The target is an HNH nuclease domain-containing protein from Thermoplasmata.

Target sequence: MKVKQTVVKRANNRCERCGIDFDDDFHGEFHHIIPKIFGGDMSVENCSLLCIHCHRNAPDIKRKEDLVIYHEYFLRFSSFKEAAQHYGVDTRMELYVKLGFDIAKKLQK

Starting minibinder: MSPAERERERAILIQWIAFYKELIPRLRQSIRDLIAHARETGEEGDPGYQHQRRNAEQRLRRTQEDLREMQEELAAL

All structures and binding effects here are computed estimates that only experiments could confirm.

## Candidate 1

What does R62M, in the binder's second helix, do to the complex?

Prediction: The modelled interface deteriorates sharply. R62 hydrogen-bonds to the target backbone at L75, F77 and S78, while the variant has no reliable placement. Methionine offers length but no hydrogen-bond donor, which probably explains the loss.

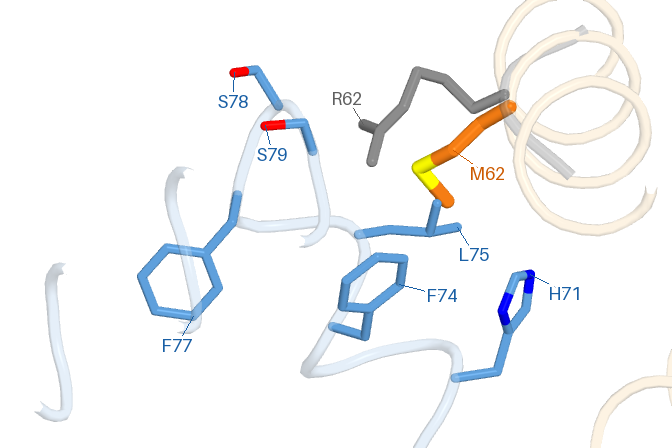
R62M overlaid on the earlier pose near target L75, F77 and S78, with the old side chain gray, the new one orange and the target blue. Dashes in these pictures mark polar contacts in a single prediction; the description keeps to bonds found in a majority of the models.

## Candidate 2

How does R59N, a helical turn away, fare?

Prediction: It comes out far behind. R59 forms a salt bridge with target E72 and rests against target L75. Short, neutral asparagine likely replaces neither contact, and the binding position becomes uncertain.

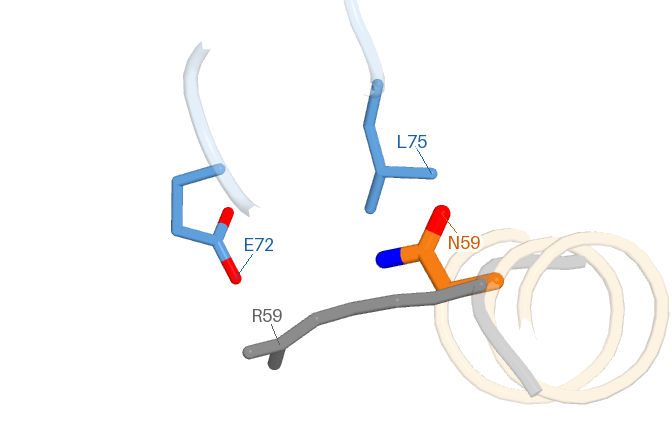
R59N on the earlier pose, beside target E72 and L75.

## Candidate 3

What happens with R8I, R59H and E69I together?

Prediction: The trio strongly destabilizes the modelled complex, leaving no dependable arrangement. Originally, R8 lies against target F38 and G39, while R59 and E69 form salt bridges with target E72 and R92, respectively. Three charged side chains change at once, so the blame cannot be divided.

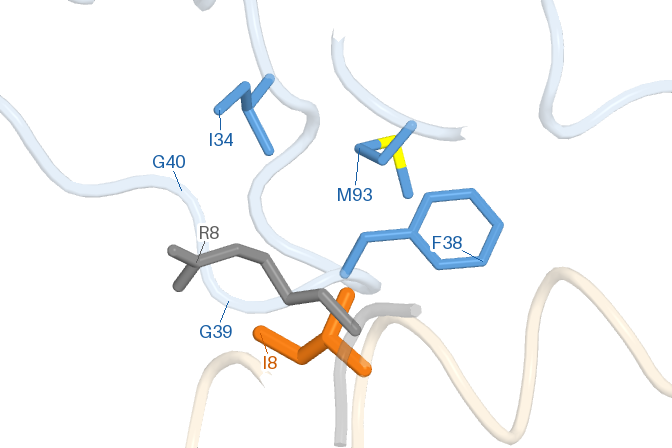
R8I on the earlier pose, near target F38 and G39.

## Candidate 4

How do W16E, R59Q and E69L compare with the starting design?

Prediction: They fall far behind, without a settled binding mode. W16, in the first helix, nestles among target L67, Y70, H71 and Y96, a largely hydrophobic patch ill suited to glutamate's charge. The salt bridges of R59 and E69 also go, so W16E is only one suspect.

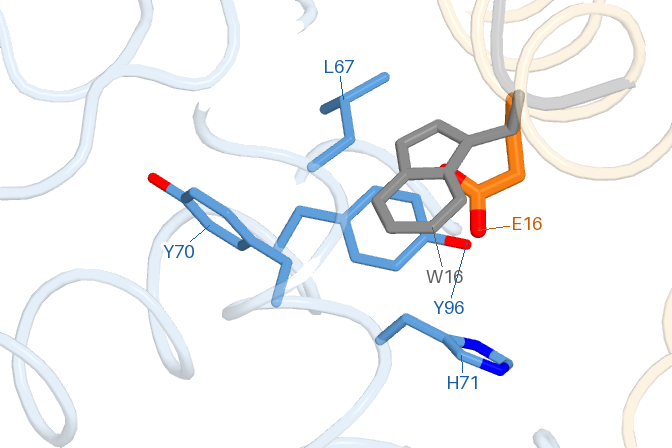
W16E on the earlier pose, among target L67, Y70, H71 and Y96.

## Candidate 5

What is the effect of R8L alone?

Prediction: The modelled interface deteriorates badly, and the binder's placement is unclear. R8's contacts with target F38 and G39 do not obviously explain this. Its reach or charge may matter, as the isoleucine in candidate 3 also lacks both.

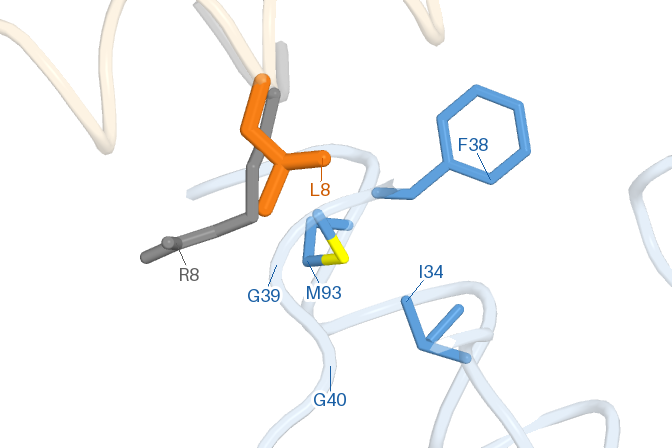
R8L near target I34, F38 and G39.

## Candidate 6

Where do Q15V, E22L and E69D take the design?

Prediction: The modelled interface improves, and this becomes the best design so far, with all three edits carried forward. Q15 touches target L67 and hydrogen-bonds to the backbone of target I61; V15 instead sits among target F38, L67 and Y96. E22 has no lasting contact, whereas L22 meets target E65 and V68. D69 gives up E69's salt bridge with target R92.

The binder also shifts. R8 leaves target G39 for a salt bridge with target E45, A11 reaches target I34, and E9 loses its hold on target T91 and the R92 backbone. Better hydrophobic packing plausibly drives the gain, but no edit can be credited separately.

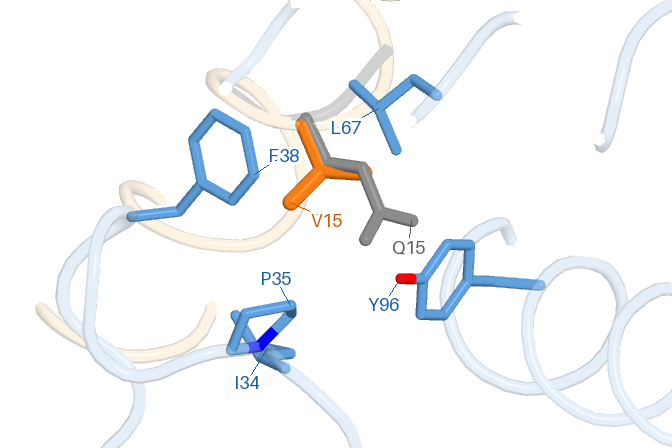
Q15V near target F38, L67 and Y96, with the old binder overlaid on the new pose.

## Candidate 7

What follows from adding L13M, I14K and R62Y?

Prediction: This candidate lands far behind candidate 6, with no trustworthy placement. Before the edits, L13 touches target R92, I14 touches target F38, and R62 hydrogen-bonds to the backbone of target S78. Putting a charge beside F38 could hurt, as could losing the arginine, echoing candidate 1.

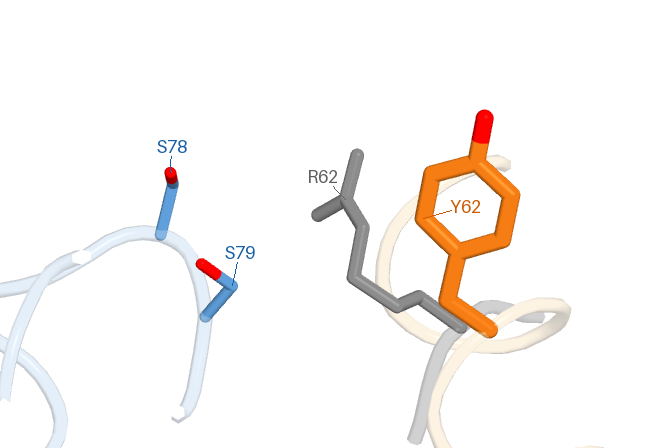
R62Y on the earlier pose, beside target S78 and S79.

## Candidate 8

How does the first helix respond to I12Q?

Prediction: The edit greatly destabilizes the modelled complex, and the docking becomes uncertain. I12 fits among target I34, R92, M93 and Y96. A polar amide probably suits these mostly greasy surroundings less well than a compact, branched hydrocarbon.

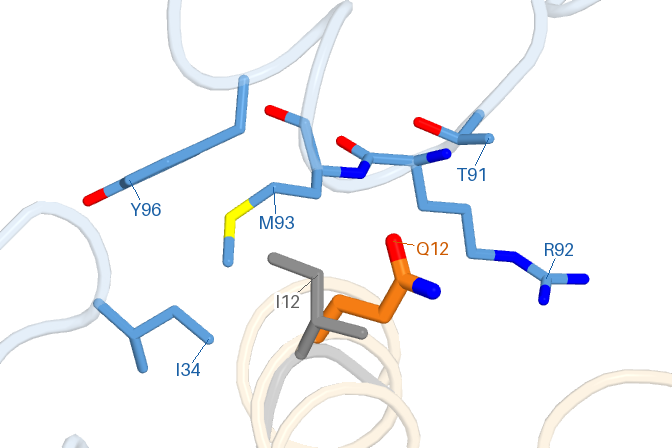
I12Q on the earlier pose, among target I34, R92, M93 and Y96.

## Candidate 9

And its neighbour, A11E?

Prediction: It comes out far behind, with no clear way to dock. A11's methyl group lies against target I34 and G39. Glutamate likely needs more room than this loop allows, and brings a charge too.

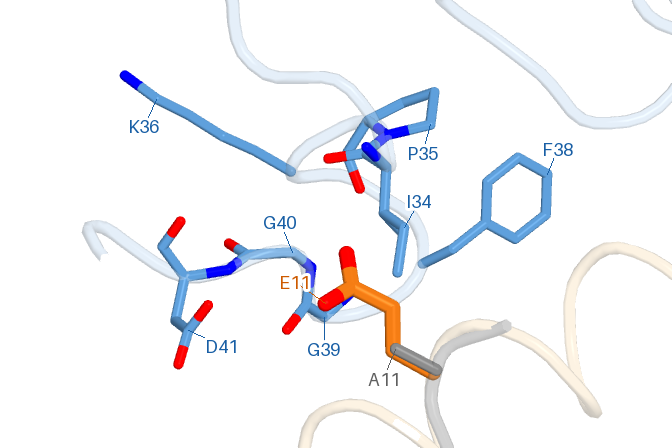
A11E on the earlier pose, near target I34 and G39.

## Candidate 10

What does R26F do, farther along the first helix?

Prediction: The modelled interface deteriorates severely and loses its defined geometry. R26 leans on target H71 and hydrogen-bonds to it. A rigid phenyl ring may be a poor substitute for that flexible, polar reach.

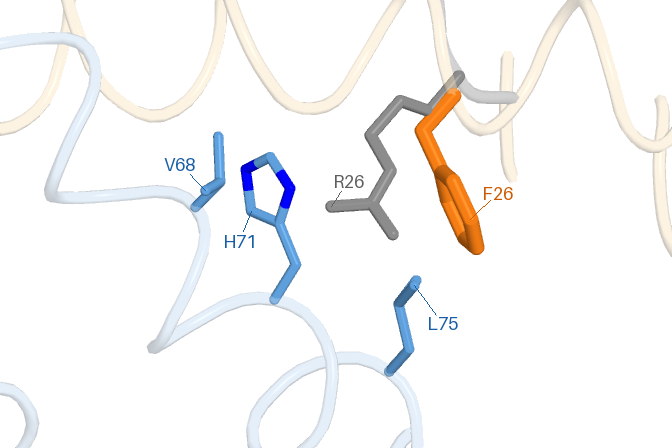
R26F on the earlier pose, near target H71 and L75.

## Candidate 11

What difference does the added hydroxyl of F19Y make?

Prediction: It strongly destabilizes the modelled complex, leaving the placement in doubt. F19 is surrounded by target L67, Y70, H71 and F74, and its backbone hydrogen-bonds to H71. This site seems to favor a wholly nonpolar ring, perhaps because a hydroxyl finds neither room nor a partner.

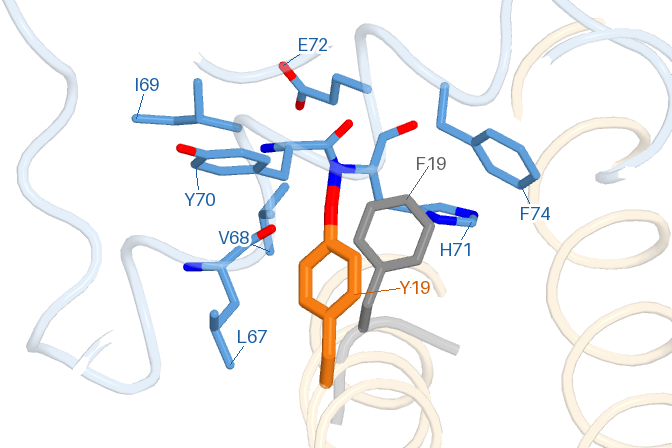
F19Y among target L67, Y70, H71 and F74.

## Candidate 12

What difference does the smaller, polar side chain of L23T make?

Prediction: It comes out ahead and is kept in the best design so far. L23 contacts target H71, F74 and L75; T23 retains only H71 but adds a hydrogen bond to it. Meanwhile, F19's backbone bond to H71 disappears, and L22 gains contact with target L67. Threonine's hydroxyl may give the histidine a better partner, outweighing the lost packing.

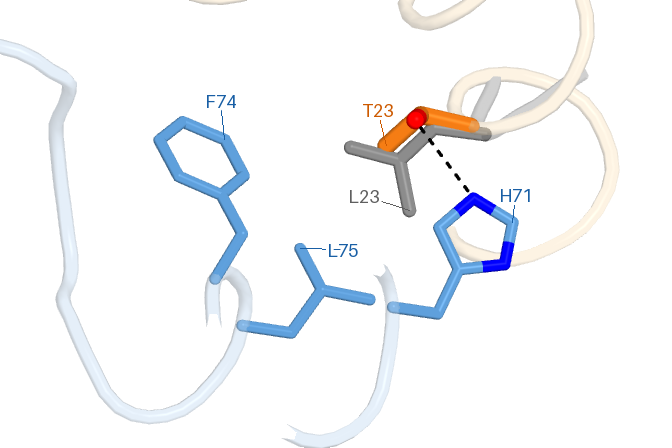
L23T beside target H71, F74 and L75.

## Candidate 13

How do A18Y, F19H and R26V fare on this background?

Prediction: They trail candidate 12 by a wide margin, with no credible docking. A18 touches target F38, F19 occupies its hydrophobic site, and R26 now rests on target H71 and L75. Crowding at 18, polarity at 19 and shorter reach at 26 could each contribute.

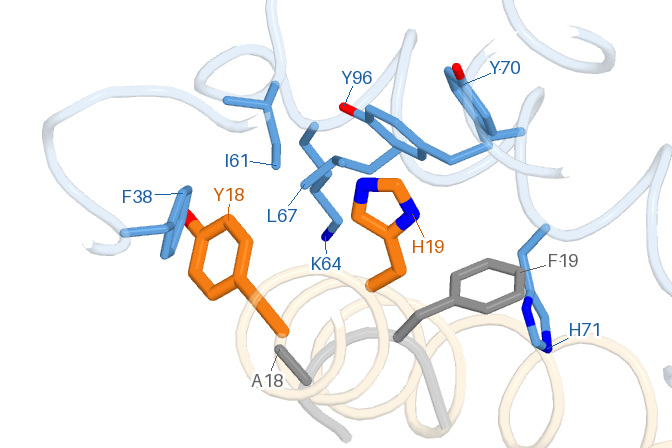
F19H and A18Y near target F38, L67, Y70 and H71.

## Candidate 14

What comes of I12Y, L22N and M70Q?

Prediction: The modelled interface deteriorates steeply, and the arrangement is unresolved. Tyrosine may overfill I12's niche beside target I34, M93 and Y96. The other edits put amides where L22 meets target E65, L67 and V68, and where M70 meets target R92. Their separate effects are unknown.

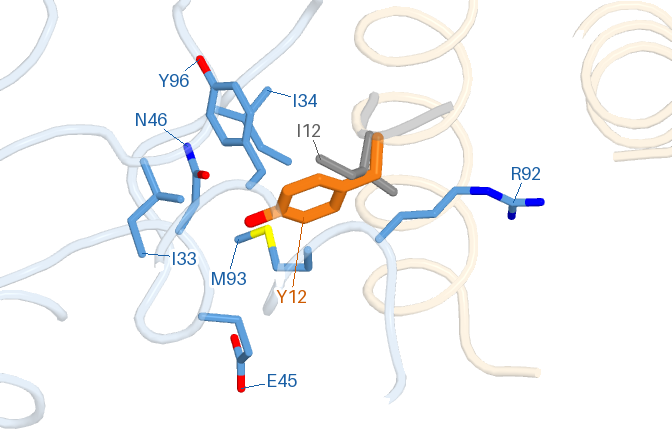
I12Y on the earlier pose, among target I34, R92, M93 and Y96.

## Candidate 15

What about A11L, L13G and R26V?

Prediction: The set heavily destabilizes the modelled complex, which has no dependable structure. Leucine may crowd target I34 and G39, as suspected for A11E. Glycine removes the side chain touching target R92 and tends to weaken helices, while valine may fall short of target H71 and L75.

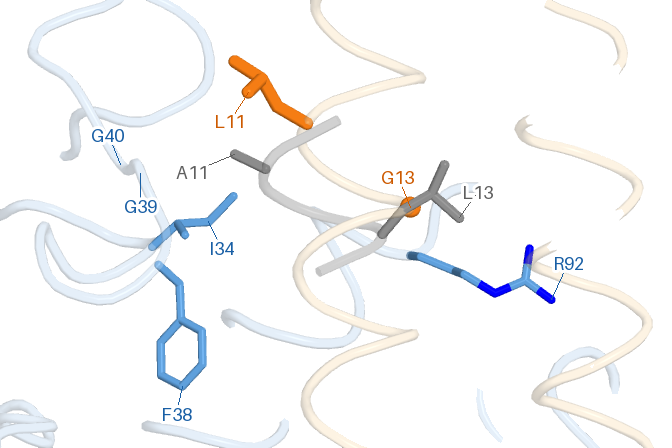
A11L and L13G near target I34, G39 and R92.

## Candidate 16

How does the combination E7M, Y20F and R59G perform?

Prediction: It finishes far behind, its binding mode undetermined. E7 has no persistent target contact, Y20 touches target F74, and R59 now hydrogen-bonds to the target backbone at L75 and F77. Losing that arginine is a plausible cause, consistent with every other replacement at 59, though not isolated here.

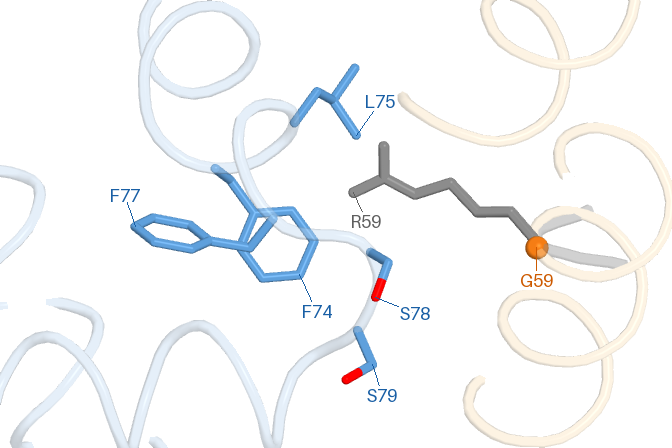
R59G on the earlier pose, near target L75 and F77.

## Candidate 17

What does A18R do by itself?

Prediction: The modelled interface deteriorates drastically, and the binder cannot be placed reliably. A18 sits against target F38. Together with the candidate containing A18Y, this suggests little room for a large side chain.

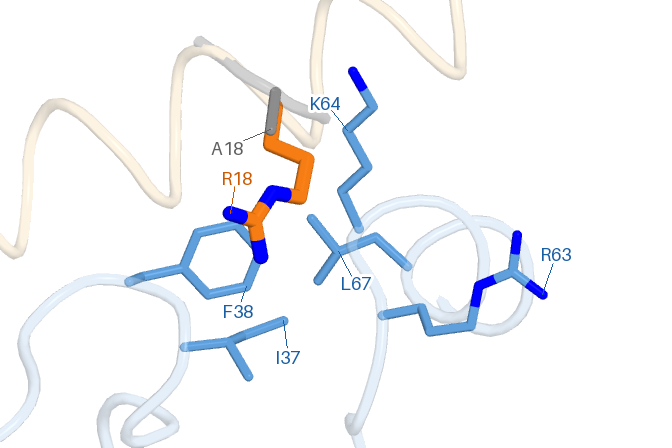
A18R on the earlier pose, near target F38, K64 and L67.

## Candidate 18

What does the charge reversal E7K do?

Prediction: The modelled interface is essentially unchanged, and the edit is not kept. E7 makes no consistent contact, and K7 only grazes target D41, probably too lightly for the opposite charges to matter.

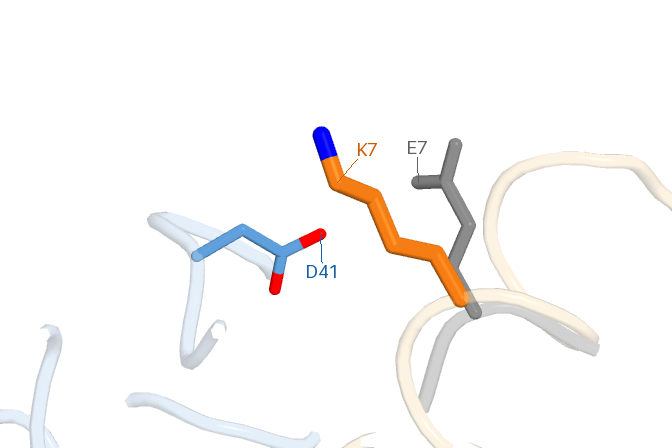
E7K beside target D41.

## What this target wants

The best design overall is candidate 12, carrying Q15V, E22L, L23T and E69D, and it comes out far ahead of the start in the prediction.

Final sequence: MSPAERERERAILIVWIAFYKLTIPRLRQSIRDLIAHARETGEEGDPGYQHQRRNAEQRLRRTQEDLRDMQEELAAL

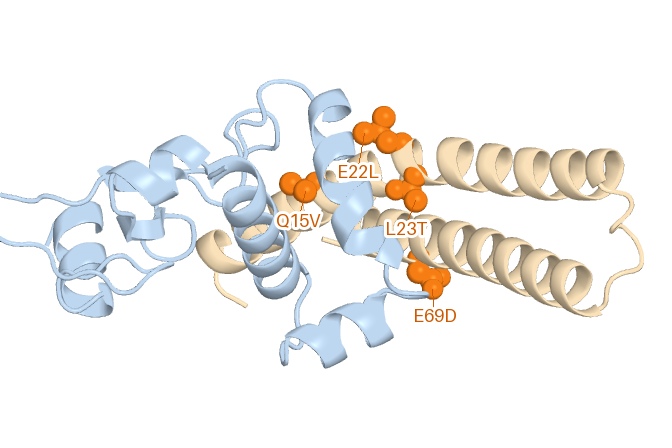
The final complex, with the target pale blue, the binder pale orange and the changed side chains as orange spheres.

The predictions favor a hydrophobic face on the binder's first helix: compact I12 beside target M93 and Y96, W16 against target F74, F80, L95 and Y96, and a nonpolar F19 ring by target L67 and Y70. Aliphatic V15 and L22 extend that face, although their support comes from combined edits. Alanine's small size seems to suit positions 11 and 18.

Around this core, the models favor specific polar partners: T23 for target H71, R8 for target E45, and R59 and R62 for the target backbone from L75 to S78, with R26 lying along target H71 and L75. Position 7 tolerates either charge. The predictions argue against replacing those arginines, enlarging those alanines, or adding polar groups at 12 and 19.